Q: A tyrosine sits on a strand of the target, the one aromatic ring with a hydroxyl in a site rich in leucine, isoleucine and valine. The protein is a Bacillaceae phosphoglucomutase (alpha-D-glucose-1,6-bisphosphate-dependent), possibly just one domain of it, and the binder is a nanobody.

The target sequence: MKITAVEDYLTSIRAENGGQEIPINLPKSNVLKYFFEDGSWICLRPSGTEPKIKFYFGVNGTSLNESKEKLNNIAESFMQLVEQIL

The starting nanobody: QVQLQESGGGLVQAGGSLRLSCAASGTISVAESIGWYRQAPGKQREWVAGIISGGLANYADFVKGRFTISRDNAKNTVFLQMNSLKPEDTAVYYCNRASIFTGRPSEPWGKGTQVTVSS

What is the evidence here?

A: Every structure and binding outcome is a computed prediction, not a measurement. Residues are numbered sequentially along each chain, without an antibody scheme. Each step mutates the nanobody and is compared with the current lead, initially the starting design.

Q: Judge Ser33→Thr in CDR1: does predicted binding drop?

A: No, it holds steady. Ser33 rests against the target's Ile85, whereas threonine only grazes it. The binder's Ile52 loses Ile85 and its Leu56 gains the target's Phe55, changes that may offset each other. The starting design remains the lead.

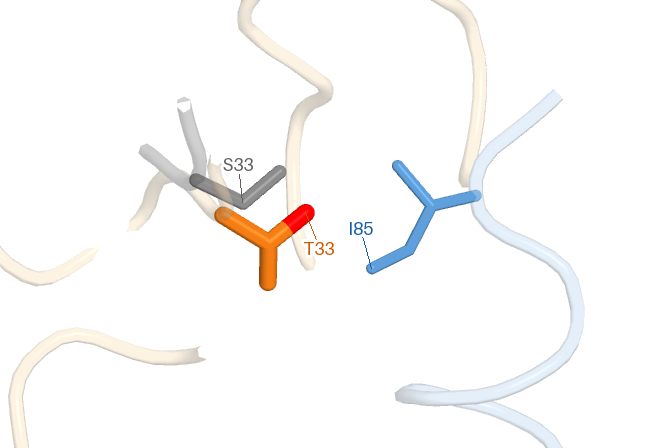
Ser33→Thr beside the target's Ile85, with the old side chain gray, the new one orange and target residues blue. Throughout, dashed lines are the polar contacts of just the one model drawn; some don't hold up in repeat predictions, and the text doesn't count them.

Q: Give me a call on Leu56→Trp in CDR2: keep, cut, or indifferent?

A: Keep; predicted binding improves. Leucine contacts only the target's Ile53. Tryptophan also reaches Leu44, Phe55, Phe78, Val82 and Leu86, spanning strands and helix. Its broad ring probably covers a hydrophobic patch that leucine leaves mostly open. Other contacts shift too, with the binder's Ile52 trading the target's Tyr34 for Leu32. This becomes the current lead.

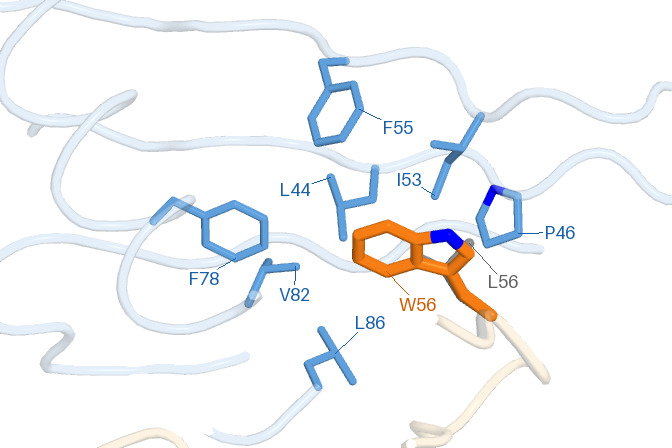
Leu56→Trp among the target's Leu44, Ile53, Phe55, Phe78, Val82 and Leu86, with the old binder laid onto the new pose.

Q: Would Ser29→Met in CDR1 bind less well than the current lead?

A: Yes, less well in the model. Ser29 hydrogen-bonds to the target's Glu21, while methionine merely lies against it. The backbone of the binder's Val30 picks up a bond to Glu21, so the lost bond may not be the whole story. A long, greasy chain could be a poor neighbor for this charged residue.

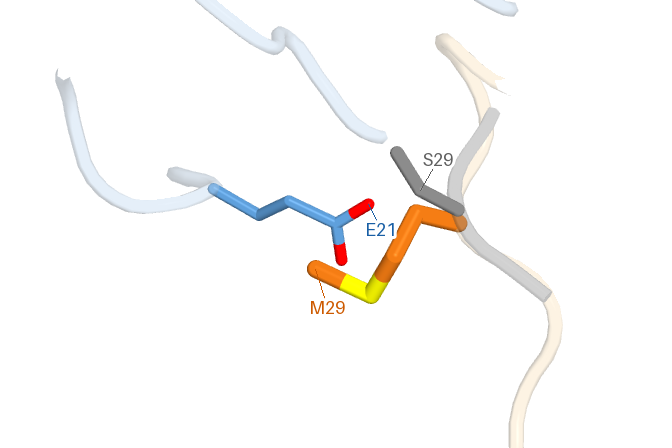
Ser29→Met next to the target's Glu21.

Q: Any binding benefit from Ser53→Ile in CDR2?

A: None. It is predicted to be a severe liability. In the current lead, Ser53 hydrogen-bonds to the target's Asp8. With isoleucine, the binder finds no dependable placement, so there are no new contacts to interpret. A bulkier side chain without a hydroxyl is plausibly ill suited to a carboxylate.

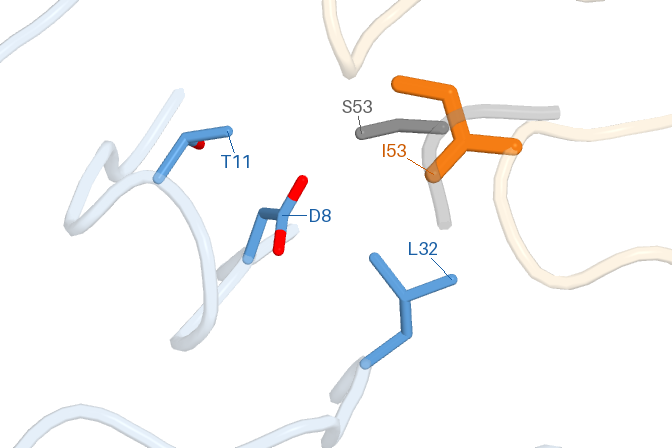
Ser53→Ile near the target's Asp8, Thr11 and Leu32.

Q: Is Ser53→Thr predicted to be the better binder here?

A: No, predicted worse, though less drastically than isoleucine. Threonine has a hydroxyl, yet it only brushes the target's Asp8 and the hydrogen bond disappears. Both replacements branch close to the backbone, which suggests that this spot needs serine's slim shape as well as its chemistry.

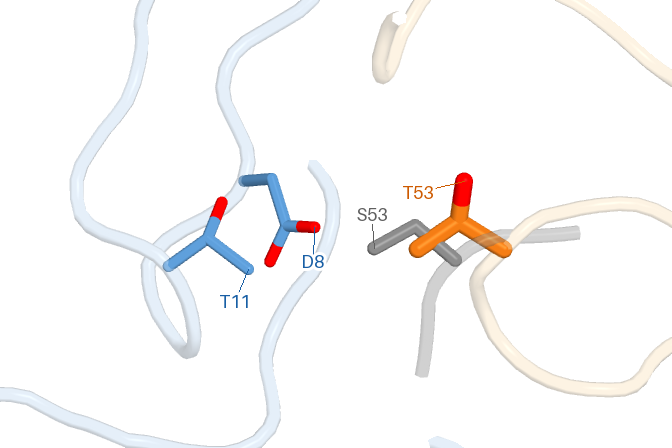
Ser53→Thr near the target's Asp8 and Thr11.

Q: Judge Ile100→Val in CDR3: does predicted binding drop?

A: No, it climbs sharply. Isoleucine touches the target's Ile3, Tyr34 and Leu81; valine, one carbon shorter, keeps Ile3 and Tyr34. The binder's framework Trp47 gains the target's Gln84, while its Ile52 loses Leu86. The smaller side chain may let the nanobody settle more comfortably, though the contacts alone do not explain so large a gain. The current lead now carries Trp56 and Val100.

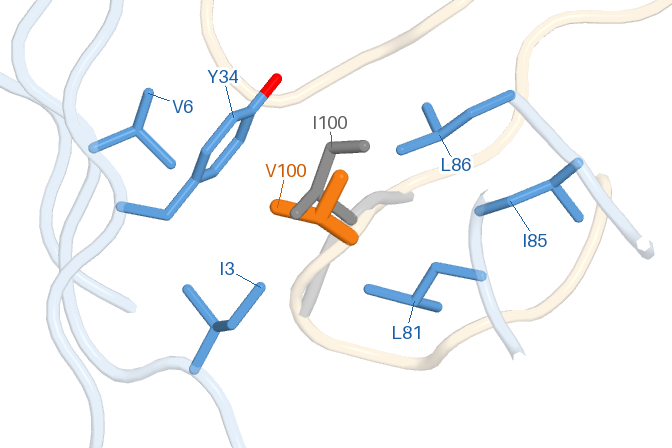
Ile100→Val with the target's Ile3, Tyr34 and Leu81 among the surrounding residues.

Q: Your call on Gly103→Leu in CDR3: keep, cut, or indifferent?

A: Cut; predicted binding worsens greatly. Glycine skims the target's Leu81 and Ile85, and leucine presses against both, plus Gln84. But the binder's Trp47 loses Gln84 and Ile85, and its Asn58 loses a hydrogen bond to the backbone of the target's Val82. The added bulk seems to displace the helix from its other partners.

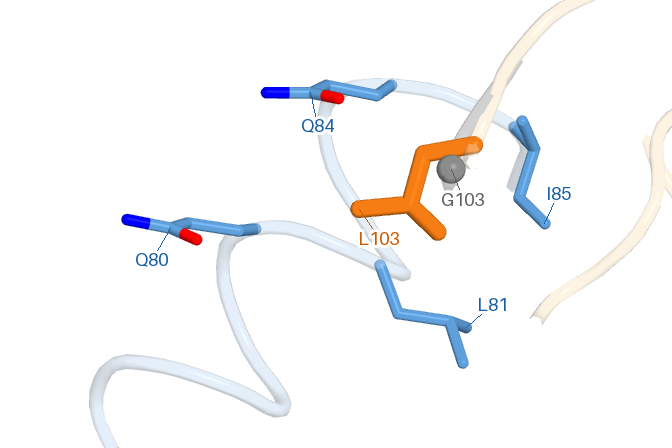
Gly103→Leu beside the target's Leu81, Gln84 and Ile85.

Q: Would Pro105→Ser in CDR3 bind less well than the current lead?

A: Yes, far less well by prediction. Proline leans on the target's Ile85, whereas serine makes no lasting contact. The binder's Trp47 again loses Gln84 and Ile85, and its Trp56 loses Val82. Proline probably supplies both a nonpolar surface and stiffness for the loop.

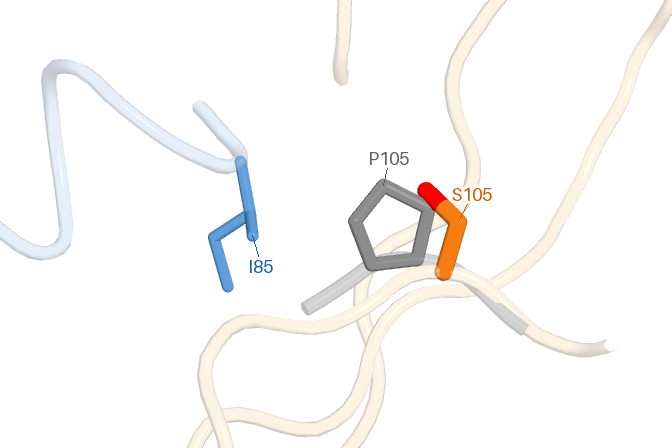
Pro105→Ser beside the target's Ile85.

Q: Any binding benefit from Ser33→Phe in CDR1?

A: None; the model shows a heavy cost. In the current lead, Ser33 hydrogen-bonds to the backbone of the target's Ile85. Phenylalanine swaps that for nonpolar contact with Ile85 and Leu86, while the binder's Trp47, Asn58 and Pro105 each lose a hold on the helix. Threonine is tolerated in the starting design, so the position seems to accept a small hydroxyl side chain but not a large ring.

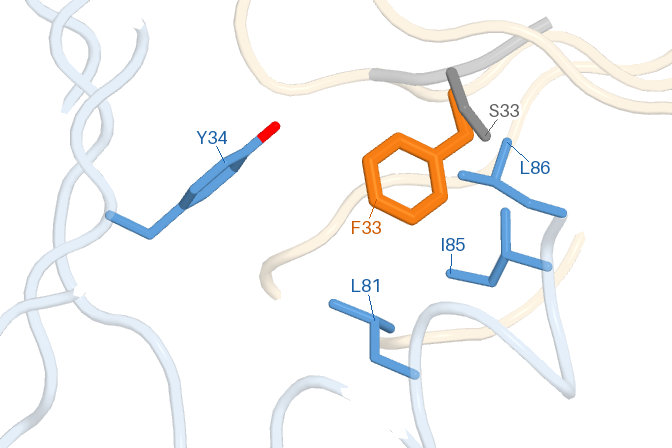
Ser33→Phe near the target's Tyr34, Leu81, Ile85 and Leu86.

Q: Is Gly50→Tyr in CDR2 predicted to be the better binder?

A: No, predicted much worse. Glycine has only glancing contact with the target's final residue, Leu86. Tyrosine meets Val82 and Ile85 and even hydrogen-bonds to the Val82 backbone. However, the binder's Trp47 loses Gln84 and Ile85, and its Ala98 loses Ile85. The ring likely takes up room that the end of the target needs.

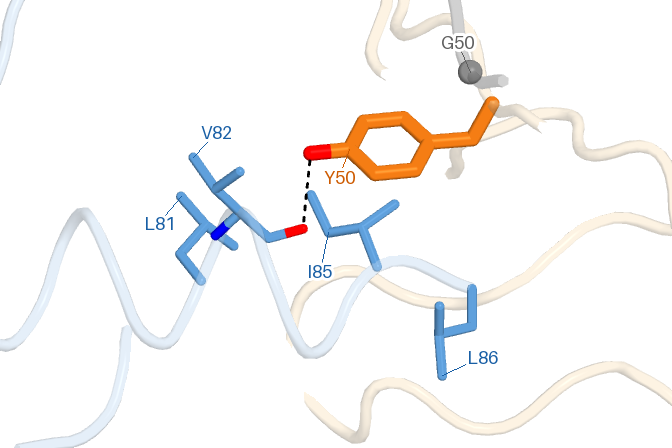
Gly50→Tyr beside the target's Val82, Ile85 and Leu86.

Q: Judge Phe101→Ser in CDR3: does predicted binding drop?

A: Yes, it drops steeply. Phe101 nestles among the target's Ile3, Thr4, Ala5, Val6, Ala15, Glu16 and Asn17. With serine, no reliable arrangement of the complex emerges. The ring appears to be an anchor that a small polar side chain cannot replace.

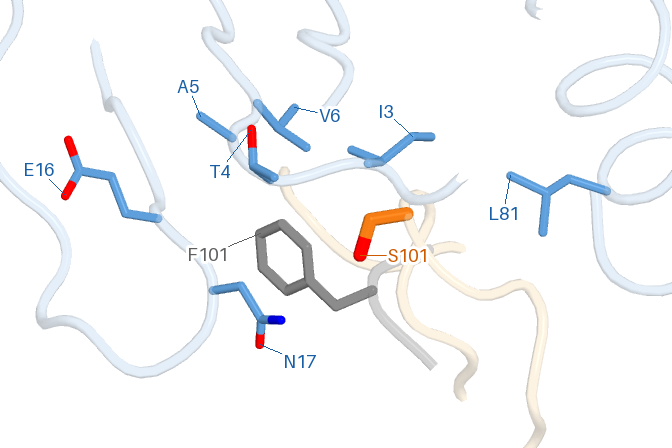
Phe101→Ser near the target's Ile3 to Val6, Glu16 and Asn17, with the variant laid onto the earlier design's pose.

Q: And Ile52→Trp in CDR2: keep, cut, or indifferent?

A: Cut; computed binding falls a long way. Isoleucine contacts the target's Leu32, and tryptophan keeps that while adding Tyr34 and Leu86. The binder's Val30 also gains a backbone hydrogen bond to the target's Glu21. These gains do not explain the fall, though crowding is possible. Touching more of the target does not guarantee a better fit.

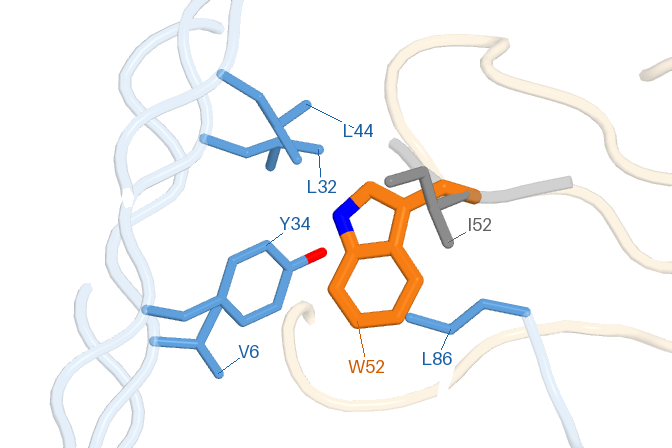
Ile52→Trp among the target's Leu32, Tyr34 and Leu86.

Q: Would Ser29→Thr in CDR1 bind less well than the current lead?

A: No, about as well in the model. Like methionine, threonine touches the target's Glu21 without serine's hydrogen bond, and the binder's Val30 backbone bonds there instead. Its Trp56 also loses the target's Phe55. The serine bond thus looks dispensable, and methionine's cost may come from its length or greasiness. The lead keeps serine.

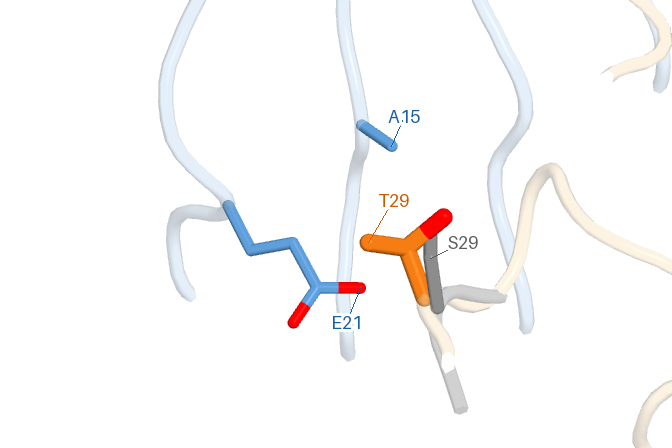
Ser29→Thr near the target's Ala15 and Glu21.

Q: Any binding benefit from Asn58→Trp in CDR2?

A: None. It is a major predicted liability. Asparagine hydrogen-bonds to the backbone of the target's Val82, while tryptophan only rests against that residue. The binder's Trp56 shifts from the target's Phe55 and Val82 toward Leu32 and Pro46, and its Trp47 loses Ile85. The mutation seems both to remove a polar link and to dislodge a well-seated ring.

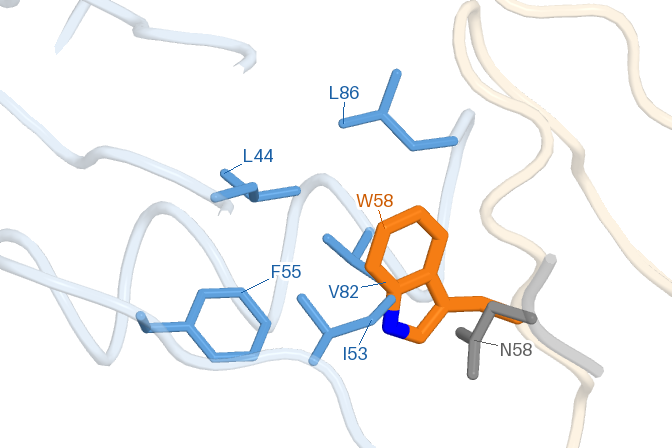
Asn58→Trp near the target's Ile53, Phe55, Val82 and Leu86.

Q: Is Phe101→Asp in CDR3 predicted to be the better binder?

A: No, predicted far worse. As with serine, the model cannot place the binder with any certainty. Aspartate lacks the ring that spans the target's Ile3 to Val6 and Ala15 to Asn17, and it would bring a negative charge near Glu16. Since neutral serine fares badly too, losing the ring is the likelier common cause.

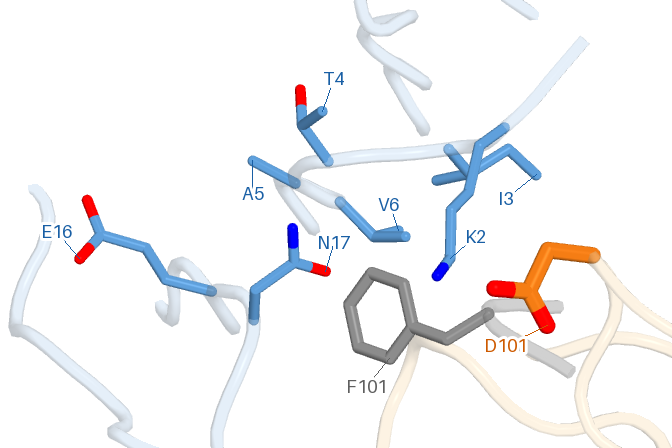
Phe101→Asp near the target's Ile3 to Val6, Glu16 and Asn17.

Q: Judge Gly50→Asp in CDR2: does predicted binding drop?

A: Yes, it plunges. Glycine sits lightly against the target's Leu86, and aspartate yields no trustworthy docking position. Burying a charge beside nonpolar residues would be costly, but with tyrosine also doing badly, the simplest inference is that there is little room for a side chain.

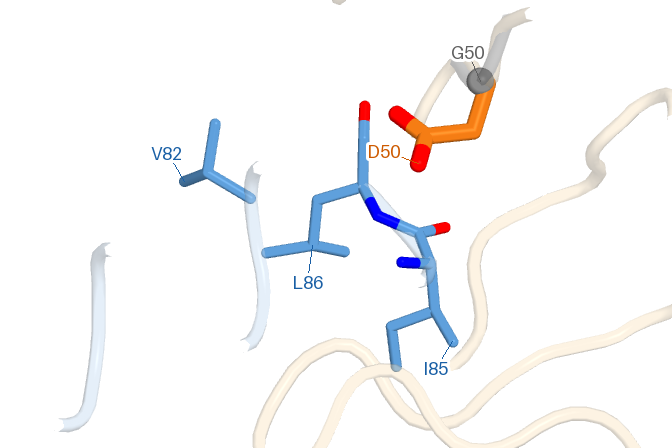
Gly50→Asp near the target's Val82, Ile85 and Leu86, with the variant laid onto the earlier design's pose.

Q: Which design comes out best overall?

A: The one carrying Leu56→Trp and Ile100→Val. It is predicted to bind far better than the start, and its interface is modelled with confidence.

Its sequence: QVQLQESGGGLVQAGGSLRLSCAASGTISVAESIGWYRQAPGKQREWVAGIISGGWANYADFVKGRFTISRDNAKNTVFLQMNSLKPEDTAVYYCNRASVFTGRPSEPWGKGTQVTVSS

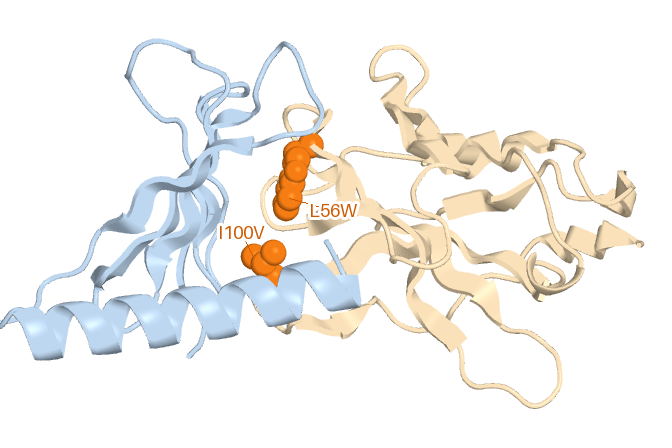
The whole final complex, with the target pale blue, the binder pale orange and the side chains that differ from the start as orange spheres.

Q: So what does this target want from a binder?

A: The predictions favor two aromatic anchors on the binder: Trp56 over the target's Leu44, Ile53, Phe55 and Val82, and Phe101 across Ile3 to Val6 and Ala15 to Asn17. Binder position 100 does better with compact valine than isoleucine against the target's Ile3 and Tyr34, and position 52 with isoleucine than tryptophan against Leu32.

They also favor modest polar side chains: the binder's Ser53 for the target's Asp8, Asn58 for the Val82 backbone and Ser33 for the Ile85 backbone. Binder position 29, beside the target's Glu21, accepts serine or threonine but does worse with methionine.

The end of the target's helix appears to need both support and space. The binder's Trp47, Ala98 and Pro105 cradle the target's Ile85, while Gly50 and Gly103 leave room. The changes to avoid are bulk at binder positions 33, 50, 52, 58 and 103, a negative charge at 50, branching at 53, and small polar replacements for Phe101 or Pro105.